A methionine on a helix of the target, a phosphoesterase from Gammaproteobacteria, was the landmark of this site. Valine, leucine and acidic residues shared its helix, and nearby loops offered tyrosine, proline and polar groups. The binder was a 113-residue nanobody. All structures and outcomes here were computed from predicted interfaces rather than measured.

Target sequence: MKLMFASDIHGSLPATERVLERFAQSGARWLIILGDVLNHGPRNALPEGYAPGEVAERLNSVAERIVAVRGNCDSEVDQMLLRFPMTAPWQQVLSERYRLFLTHGHLYSPDNLPPLAAGRWRCPGIWPYSYTGRGKTRRNLPL

Starting nanobody: DVQLQASGGGSVQAGGSLRLSCVASQNISDFLGMGWYRQVPGSQRERVALIAKDRTKYAGSVEGRFTISRDNAKNSIYLQMNNLKPEDSAVYYCRADYRGKYWGQGTQVTVSS

The predicted pose of the binder on its target:
């Protein structure tokens, strides 16, 4: 089972088109979106080609292949526009070899891990970006 | 930033009706969505009704009694509240989702038995 990860689209249509093109070419069965799909923080400049209504339509065309978690910019209004569940603060994906814990990173971080039992865990969502304020970093937790 | 002005609250007897209005300072056709929340002192704000594009969503406790609507020409949303019950008494807040999340000032609704 192959998974593709995307995060922080923030209503950018060009970013959405790039993600969907890569998804179609990747051979991945599932597109995993780690939050902040249609909305963005008020402190940030608008993303390139900000068009959240069109982004929703484009993502909805493959909604049956999307697994998502809630980011800090996501709301119930965003859920009304999207045809896949996206308000869960975290998700788990089970495979034969690994258990994935999916999060945007605003609720859990390396300094505030979720309650994880011993075993094989991968936490890709915790590390796509750091909240240290010096920049974004990407990490995986080995299990 | 978006400014929201809610109005239309008041006192009514149980079984009565009220219509709340919320006027936005910007063109609401550009918003992702708008809605109404309510709060009783000591509790969290709870969703009452949302409208986004051609879709609406209601709290189960008000479905069938309350109707949210939108008038883009007046930059307004409304909440028609019918068959009011004492448990509907609360401060009602208008909310908008745009490039952020914005709240209006509240309007008090009081339903006497």
């Amino acid at each position: 089972m192959k998974l593709m990860f995307a995060s922080d689209i923030h209503g950018s249509l060009p970013a959405t088109e790039r993600v969907l093109e890569r998804f179609a070419q990747s051979g991945a069965r599932w597109l995993i979106i780690l939050g902040d799909v249609l909305n963005h923080g008020p402190r940030n400049a608008l993303p390139e080609g900000y068009a959240p209504g069109e982004v929703a339509e484009r993502l909805n065309s493959v909604a049956e292949r999307i697994v998502a978690v809630r980011g800090n910019c996501d709301s119930e209004v965003d859920q009304m526009l999207l045809r896949f569940p996206m308000t869960a603060p975290w998700q788990q994906v089970l495979s034969e070899r690994y258990r994935l814990f999916l999060t945007h990173g605003h609720l859990y971080s390396p300094d505030n891990l979720p309650p994880l039992a011993a075993g094989r865990w991968r936490c890709p969502g915790i590390w796509p970006y750091s909240y240290t304020g010096r920049g974004k970093t990407r990490r995986n937790l080995p299990l | 930033d978006v400014q929201l002005q809610a109005s239309g609250g008041g006192s009514v007897q149980a079984g009565g009706s009220l219509r709340l209005s919320c006027v936005a300072s910007q063109n609401i056709s550009d918003f992702l969505g708008m809605g109404w929340y309510r709060q009783v002192p000591g509790s969290q704000r709870e969703r009452v009704a949302l409208i986004a594009k051609d879709r609406t969503k209601y709290a189960g406790s008000v479905e069938g009694r309350f109707t949210i609507s939108r008038d883009n020409a007046k930059n307004s949303i409304y909440l028609q509240m019918n068959n009011l019950k004492p448990e509907d008494s609360a401060v009602y807040y208008c909310r908008a989702d745009y490039r952020g999340k914005y709240w209006g000032q509240g309007t008090q609704v009081t339903v006497s038995s």

Numbering runs sequentially along each chain, not by an antibody scheme. At the start, the binder's CDR2 loop gathered around the landmark Met80, and its framework Arg47 formed a salt bridge with target Glu76. CDR1 lay against target Pro52 and Leu81, while CDR3 reached Leu46, Cys73, Ser75 and Val77. Each step made replacements in the best binder so far, called the baseline.

## Step 1: Tyr98Trp + Gly100Asp

Modelled with the target, the CDR3 variant Tyr98Trp + Gly100Asp seemed a stronger binder. The old residues had only grazed the surface. Trp98 now lay against target Tyr50 and made a backbone hydrogen bond to it, while Asp100 met target Pro42. Fuller coverage of these loops probably helped, although neither replacement was tested alone. Both entered the baseline.

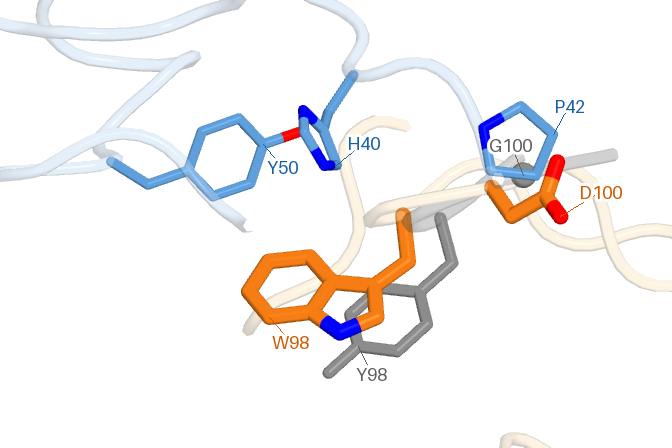
Tyr98Trp + Gly100Asp near target His40, Pro42 and Tyr50, with old side chains gray, new ones orange and target residues blue. Here and below, any dashes link polar atoms that lie close in one sampled model; the text goes by what most predictions agree on, which may be fewer bonds.

## Step 2: Arg55Ile + Arg95Asn

Consider Arg55Ile + Arg95Asn, in CDR2 and CDR3: predicted affinity fell far below the baseline. Arg55 had rested on target Met80 and hydrogen-bonded to its backbone, whereas Arg95 only brushed target Ser75. The variant could not be placed reliably, so the cause stayed unclear, and it was discarded.

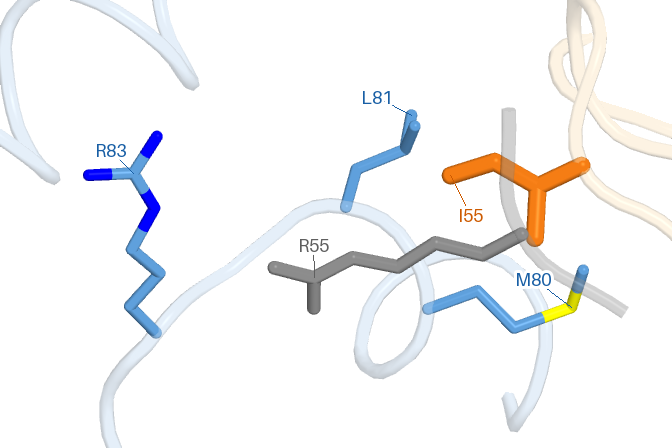
Arg55Ile near target Met80, Leu81 and Arg83.

## Step 3: Arg99Met

According to the structural model, Arg99Met in CDR3 decreased binding. Methionine preserved arginine's contact with target Leu46 and added one with Tyr50, so the contacts did not explain the decline. Arginine, whose charge may have mattered, stayed.

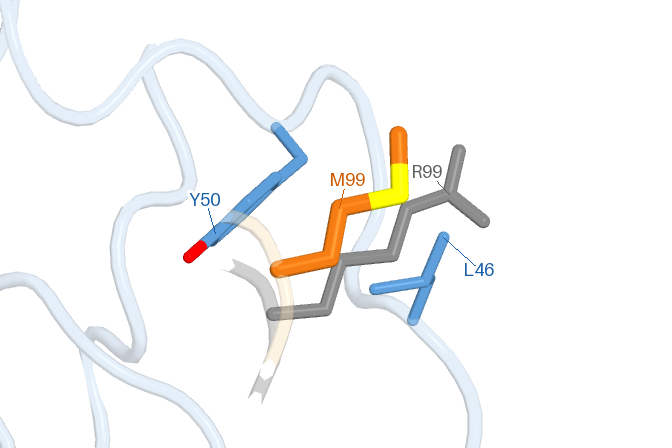
Arg99Met beside target Leu46 and Tyr50.

## Step 4: Arg55Val + Lys101Gln

Against the baseline, Arg55Val + Lys101Gln sharply lowered predicted affinity. Arg55 in CDR2 and Lys101 in CDR3 had hydrogen-bonded to the target backbone at Met80 and Cys73, respectively. Shorter, uncharged side chains may have lacked their reach, but no dependable pose emerged to show it. Neither was kept.

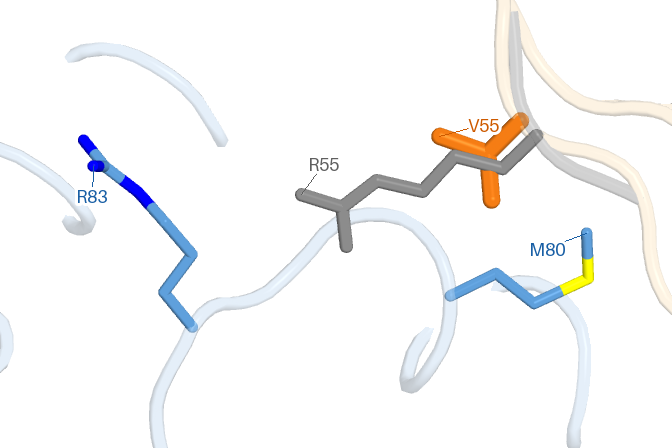
Arg55Val near target Met80 and Arg83.

## Step 5: Asp97Glu + Lys101Glu

The modelled CDR3 variant Asp97Glu + Lys101Glu seemed a weaker binder. Glu97 retained aspartate's contacts with target Ser75 and Val77 and added a hydrogen bond to Asn39, but brought its negative charge near Asp78. Glu101 lost lysine's bond to target Cys73, and binder Trp98 lost its backbone bond to target Tyr50. Repulsion and lost bonds plausibly outweighed the gain, and the baseline stood.

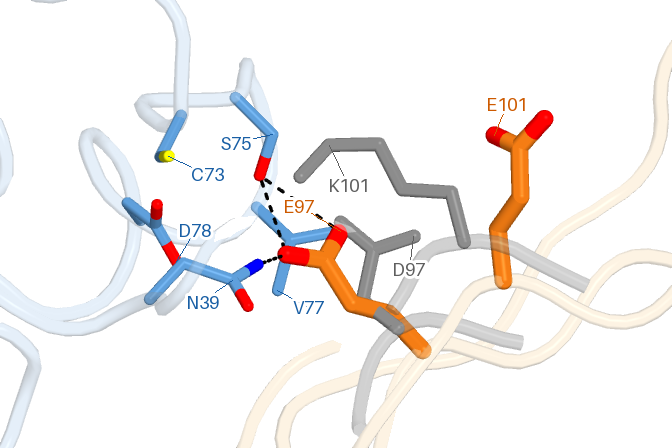
Asp97Glu + Lys101Glu among target Asn39, Cys73, Ser75, Val77 and Asp78.

## Step 6: Leu32Val + Ala52Val

Take Leu32Val + Ala52Val, in CDR1 and CDR2: predicted affinity was about unchanged. Position 32 still touched target Pro52 but traded Leu81 for Val77, while position 52 added Val77 to its contacts with Met80 and Leu81. The backbone bond to target Tyr50 passed from binder Trp98 to Arg99. Contacts were apparently rearranged without net benefit, and the pair was not adopted.

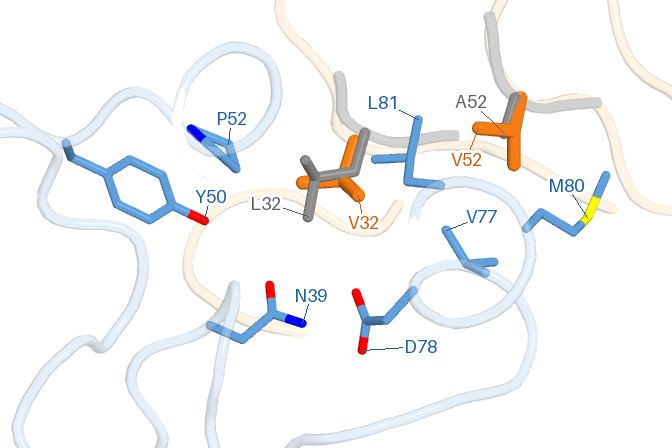
Leu32Val + Ala52Val near target Pro52, Val77, Met80 and Leu81.

## Step 7: Leu50Phe

In the model, Leu50Phe in CDR2 greatly decreased binding. Leucine had fitted against target Glu76, Val77 and Met80, whereas the variant found no convincing placement. A rigid aromatic ring was perhaps too bulky against this helix, despite being hydrophobic too. Leucine remained.

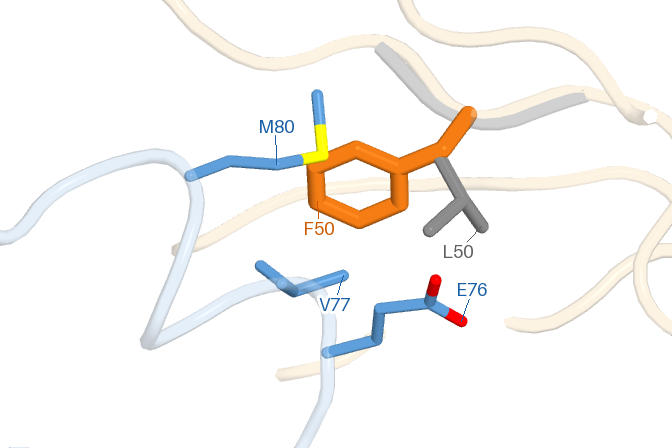
Leu50Phe, laid onto the earlier design's pose, beside target Glu76, Val77 and Met80.

## Step 8: Ile51Leu + Arg99Leu

Relative to the baseline, Ile51Leu + Arg99Leu lowered predicted affinity steeply. Ile51 in CDR2 had scarcely reached target Met80, while Arg99 in CDR3 leaned on target Leu46. Without a trustworthy pose, a change in CDR2 shape could not be separated from the loss of arginine. Both replacements were dropped.

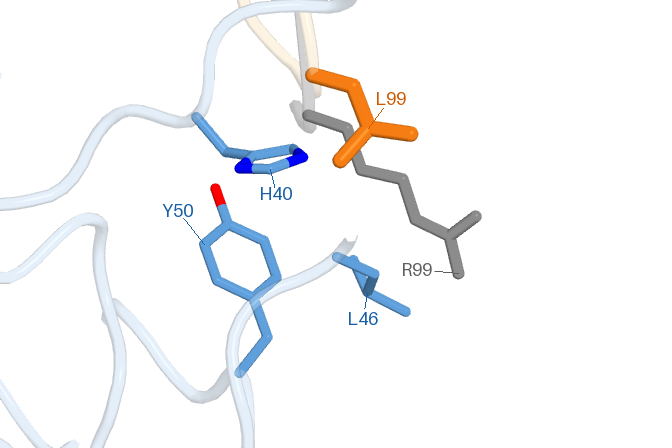
Arg99Leu near target His40, Leu46 and Tyr50.

## Step 9: Gly33Gln + Asp100Ala

The Gly33Gln + Asp100Ala variant was modelled as a far weaker binder. Gly33 in CDR1 had skimmed target Val77, and Asp100 in CDR3 had met target Pro42. Glutamine may have crowded the helix, or alanine given up useful contact, but the complex was too uncertain to tell. The baseline stood.

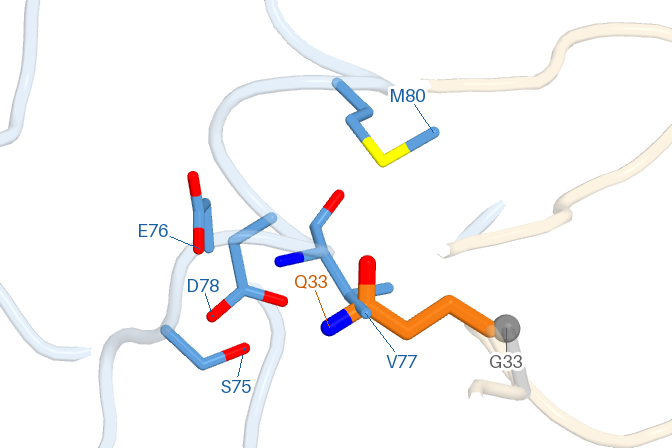
Gly33Gln, laid onto the earlier design's pose, near target Ser75, Glu76, Val77, Asp78 and Met80.

## Step 10: Asp97Ala

Consider Asp97Ala in CDR3: expected affinity dropped far below the baseline. Aspartate had hydrogen-bonded to target Ser75 and rested against Val77, and without it no reliable pose was found. Alanine's methyl group cannot accept a hydrogen bond, which suggested that this polar contact anchored the loop. Aspartate stayed.

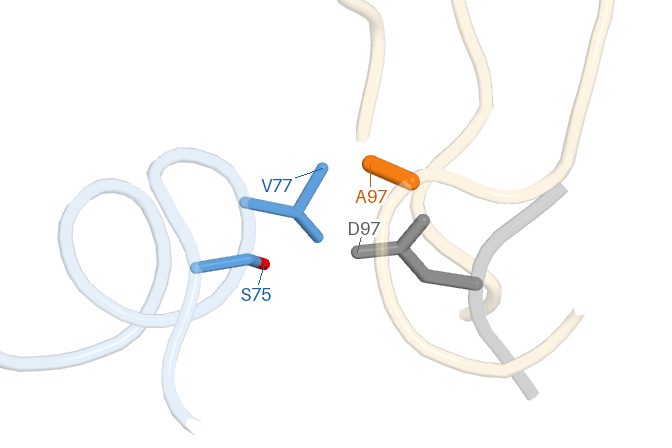
Asp97Ala, laid onto the earlier design's pose, beside target Ser75 and Val77.

## Step 11: Ala52Ile + Asp100His

According to the model, Ala52Ile + Asp100His greatly decreased binding. Ala52 in CDR2 had nestled against target Met80 and Leu81, and Asp100 in CDR3 against target Pro42. Either larger side chain might have been hard to accommodate, though the variant gave no credible complex to inspect. It was set aside.

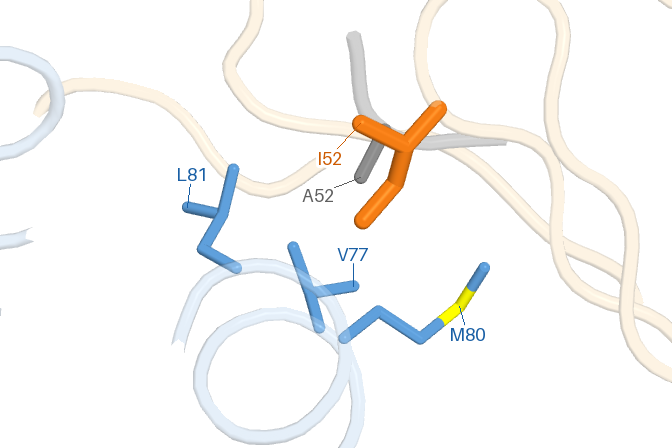
Ala52Ile near target Val77, Met80 and Leu81.

## Step 12: Trp98Gly + Asp100Gly

Compared with the baseline, Trp98Gly + Asp100Gly in CDR3 lowered predicted affinity. Close contacts with target Tyr50 and Pro42 gave way to glancing ones with Asn39, His40 and Pro42, and binder Lys53 lost its salt bridge to target Glu57. Glycines probably left the loop looser and covered less surface. The baseline was retained.

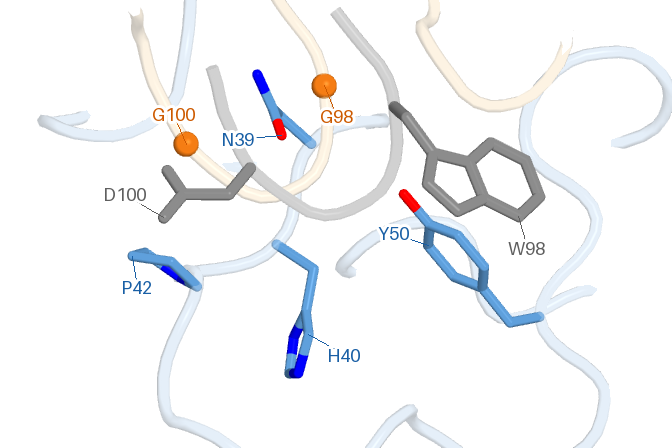
Trp98Gly + Asp100Gly near target Asn39, His40, Pro42 and Tyr50.

## Step 13: Gly33Ala + Lys101Asp

Once modelled, Gly33Ala + Lys101Asp, in CDR1 and CDR3, seemed a much weaker binder. Alanine added bulk where glycine had grazed target Val77, and aspartate could not donate lysine's hydrogen bond to the backbone of target Cys73. Either might have hurt, but the binder's placement was unresolved. Neither was kept.

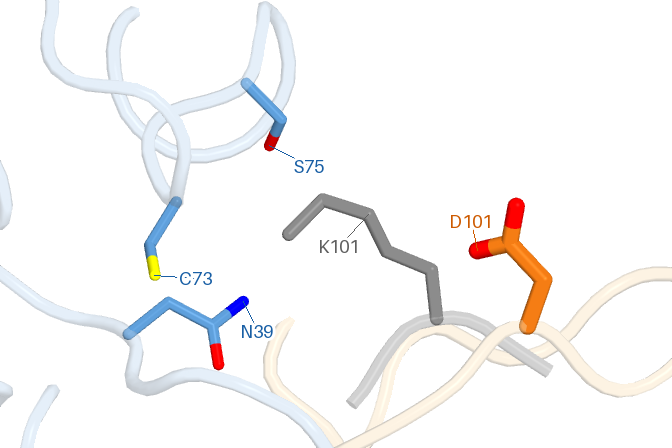
Lys101Asp near target Asn39, Cys73 and Ser75.

## Step 14: Leu32Lys

Take Leu32Lys in CDR1: predicted affinity rose far above the baseline. Lysine preserved leucine's contacts with target Pro52 and Leu81, and added a hydrogen bond to Asn39 and a salt bridge with Asp78. Binder Arg99 also gained contact with target Tyr50. Lysine's hydrocarbon stem apparently did leucine's job while its charged tip reached polar partners. This became the baseline.

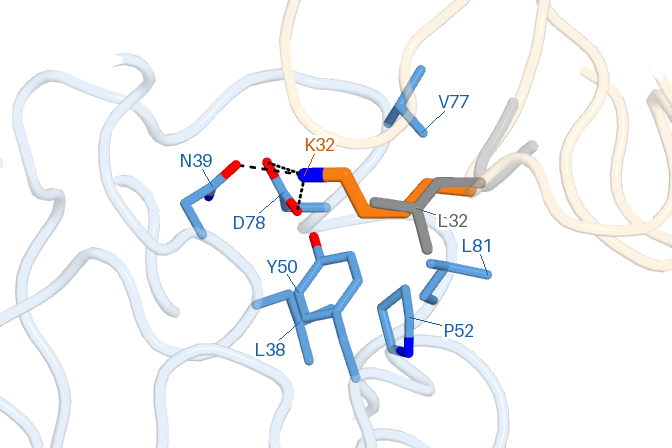
Leu32Lys among target Asn39, Pro52, Asp78 and Leu81.

## Step 15: Arg99Ser

In the model, Arg99Ser in CDR3 decreased binding sharply. Arginine had lain along target Leu46 and Tyr50, whereas serine made no lasting contact. Binder Trp98 also lost touch with target Pro52, and binder Lys101 lost its bond to target Cys73, suggesting that the long side chain had helped seat the whole loop. Arginine stayed.

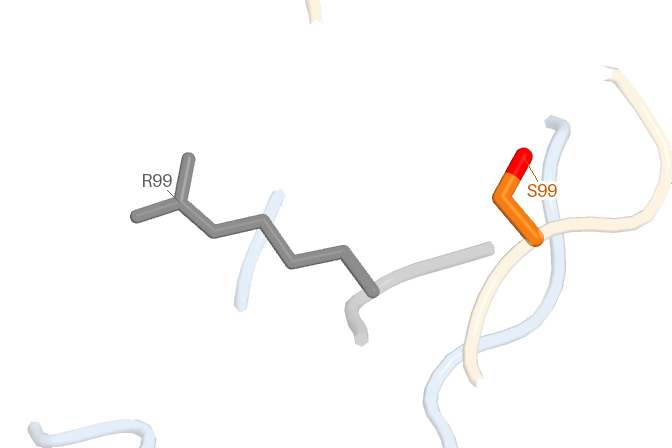
Arg99Ser, with the old binder laid onto the new pose and no target residue close enough to draw.

## Step 16: Leu50Phe + Lys101Ile

Against the baseline, Leu50Phe + Lys101Ile, in CDR2 and CDR3, greatly lowered predicted affinity. No dependable pose emerged. Phenylalanine may again have spoiled leucine's fit against target Glu76, Val77 and Met80, so the cost of removing lysine's bond to target Cys73 could not be judged. The pair was discarded.

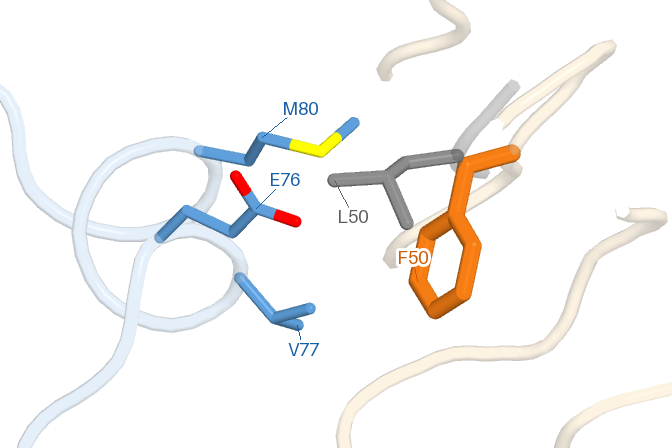
Leu50Phe beside target Glu76, Val77 and Met80.

## Step 17: Arg55Met

The modelled CDR2 variant Arg55Met seemed about equal to the baseline as a binder. Methionine still rested on target Met80, giving up the hydrogen bond to its backbone but also removing a positive charge near target Arg83. These effects may have cancelled, and the bond itself appeared dispensable. The replacement was not carried forward.

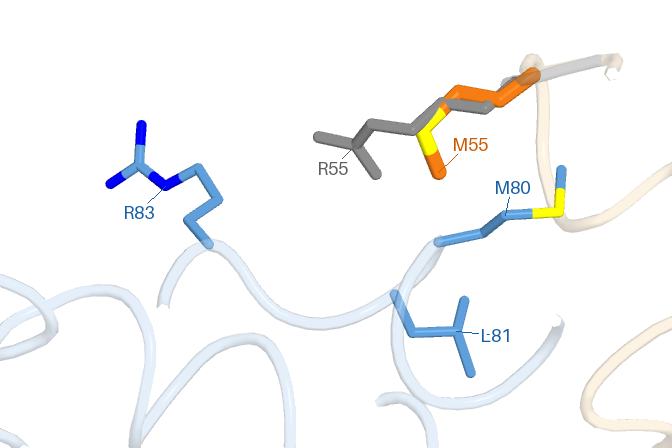
Arg55Met near target Met80, Leu81 and Arg83.

## What the target wanted

The best design carried Leu32Lys + Tyr98Trp + Gly100Asp. It was predicted to bind far better than the start, with moderate confidence in its interface.

Final nanobody: DVQLQASGGGSVQAGGSLRLSCVASQNISDFKGMGWYRQVPGSQRERVALIAKDRTKYAGSVEGRFTISRDNAKNSIYLQMNNLKPEDSAVYYCRADWRDKYWGQGTQVTVSS

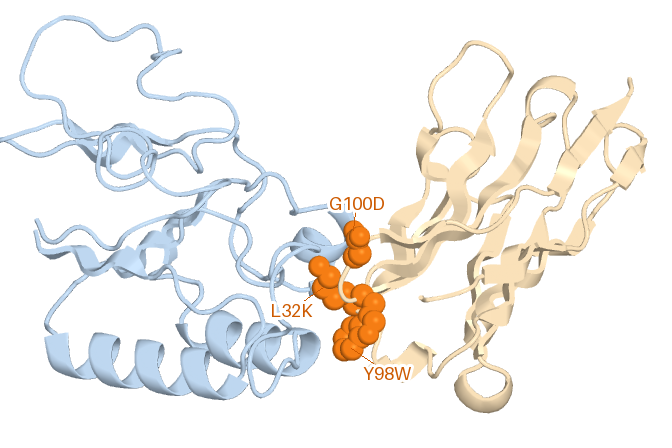
The final complex, with the target pale blue, the binder pale orange and side chains that differ from the start as orange spheres.

The predictions favored lysine at binder position 32, where it spanned hydrophobic surface to reach target Asn39 and Asp78. Against the helix bearing Met80, they favored leucine at binder position 50, a small residue at 52, and a long, flexible arginine or methionine at 55.

In CDR3, they favored Asp97 for target Ser75, Arg99 for target Leu46 and Tyr50, and Trp98 together with Asp100 for target Tyr50 and Pro42. Binder Lys101 looked useful as a hydrogen-bond donor, and Gly33 as a way of leaving room, though neither was changed alone. The clearest things to avoid were phenylalanine's bulk at 50, loss of the hydrogen-bond acceptor at 97, shorter uncharged residues at 99, and glycine at both 98 and 100.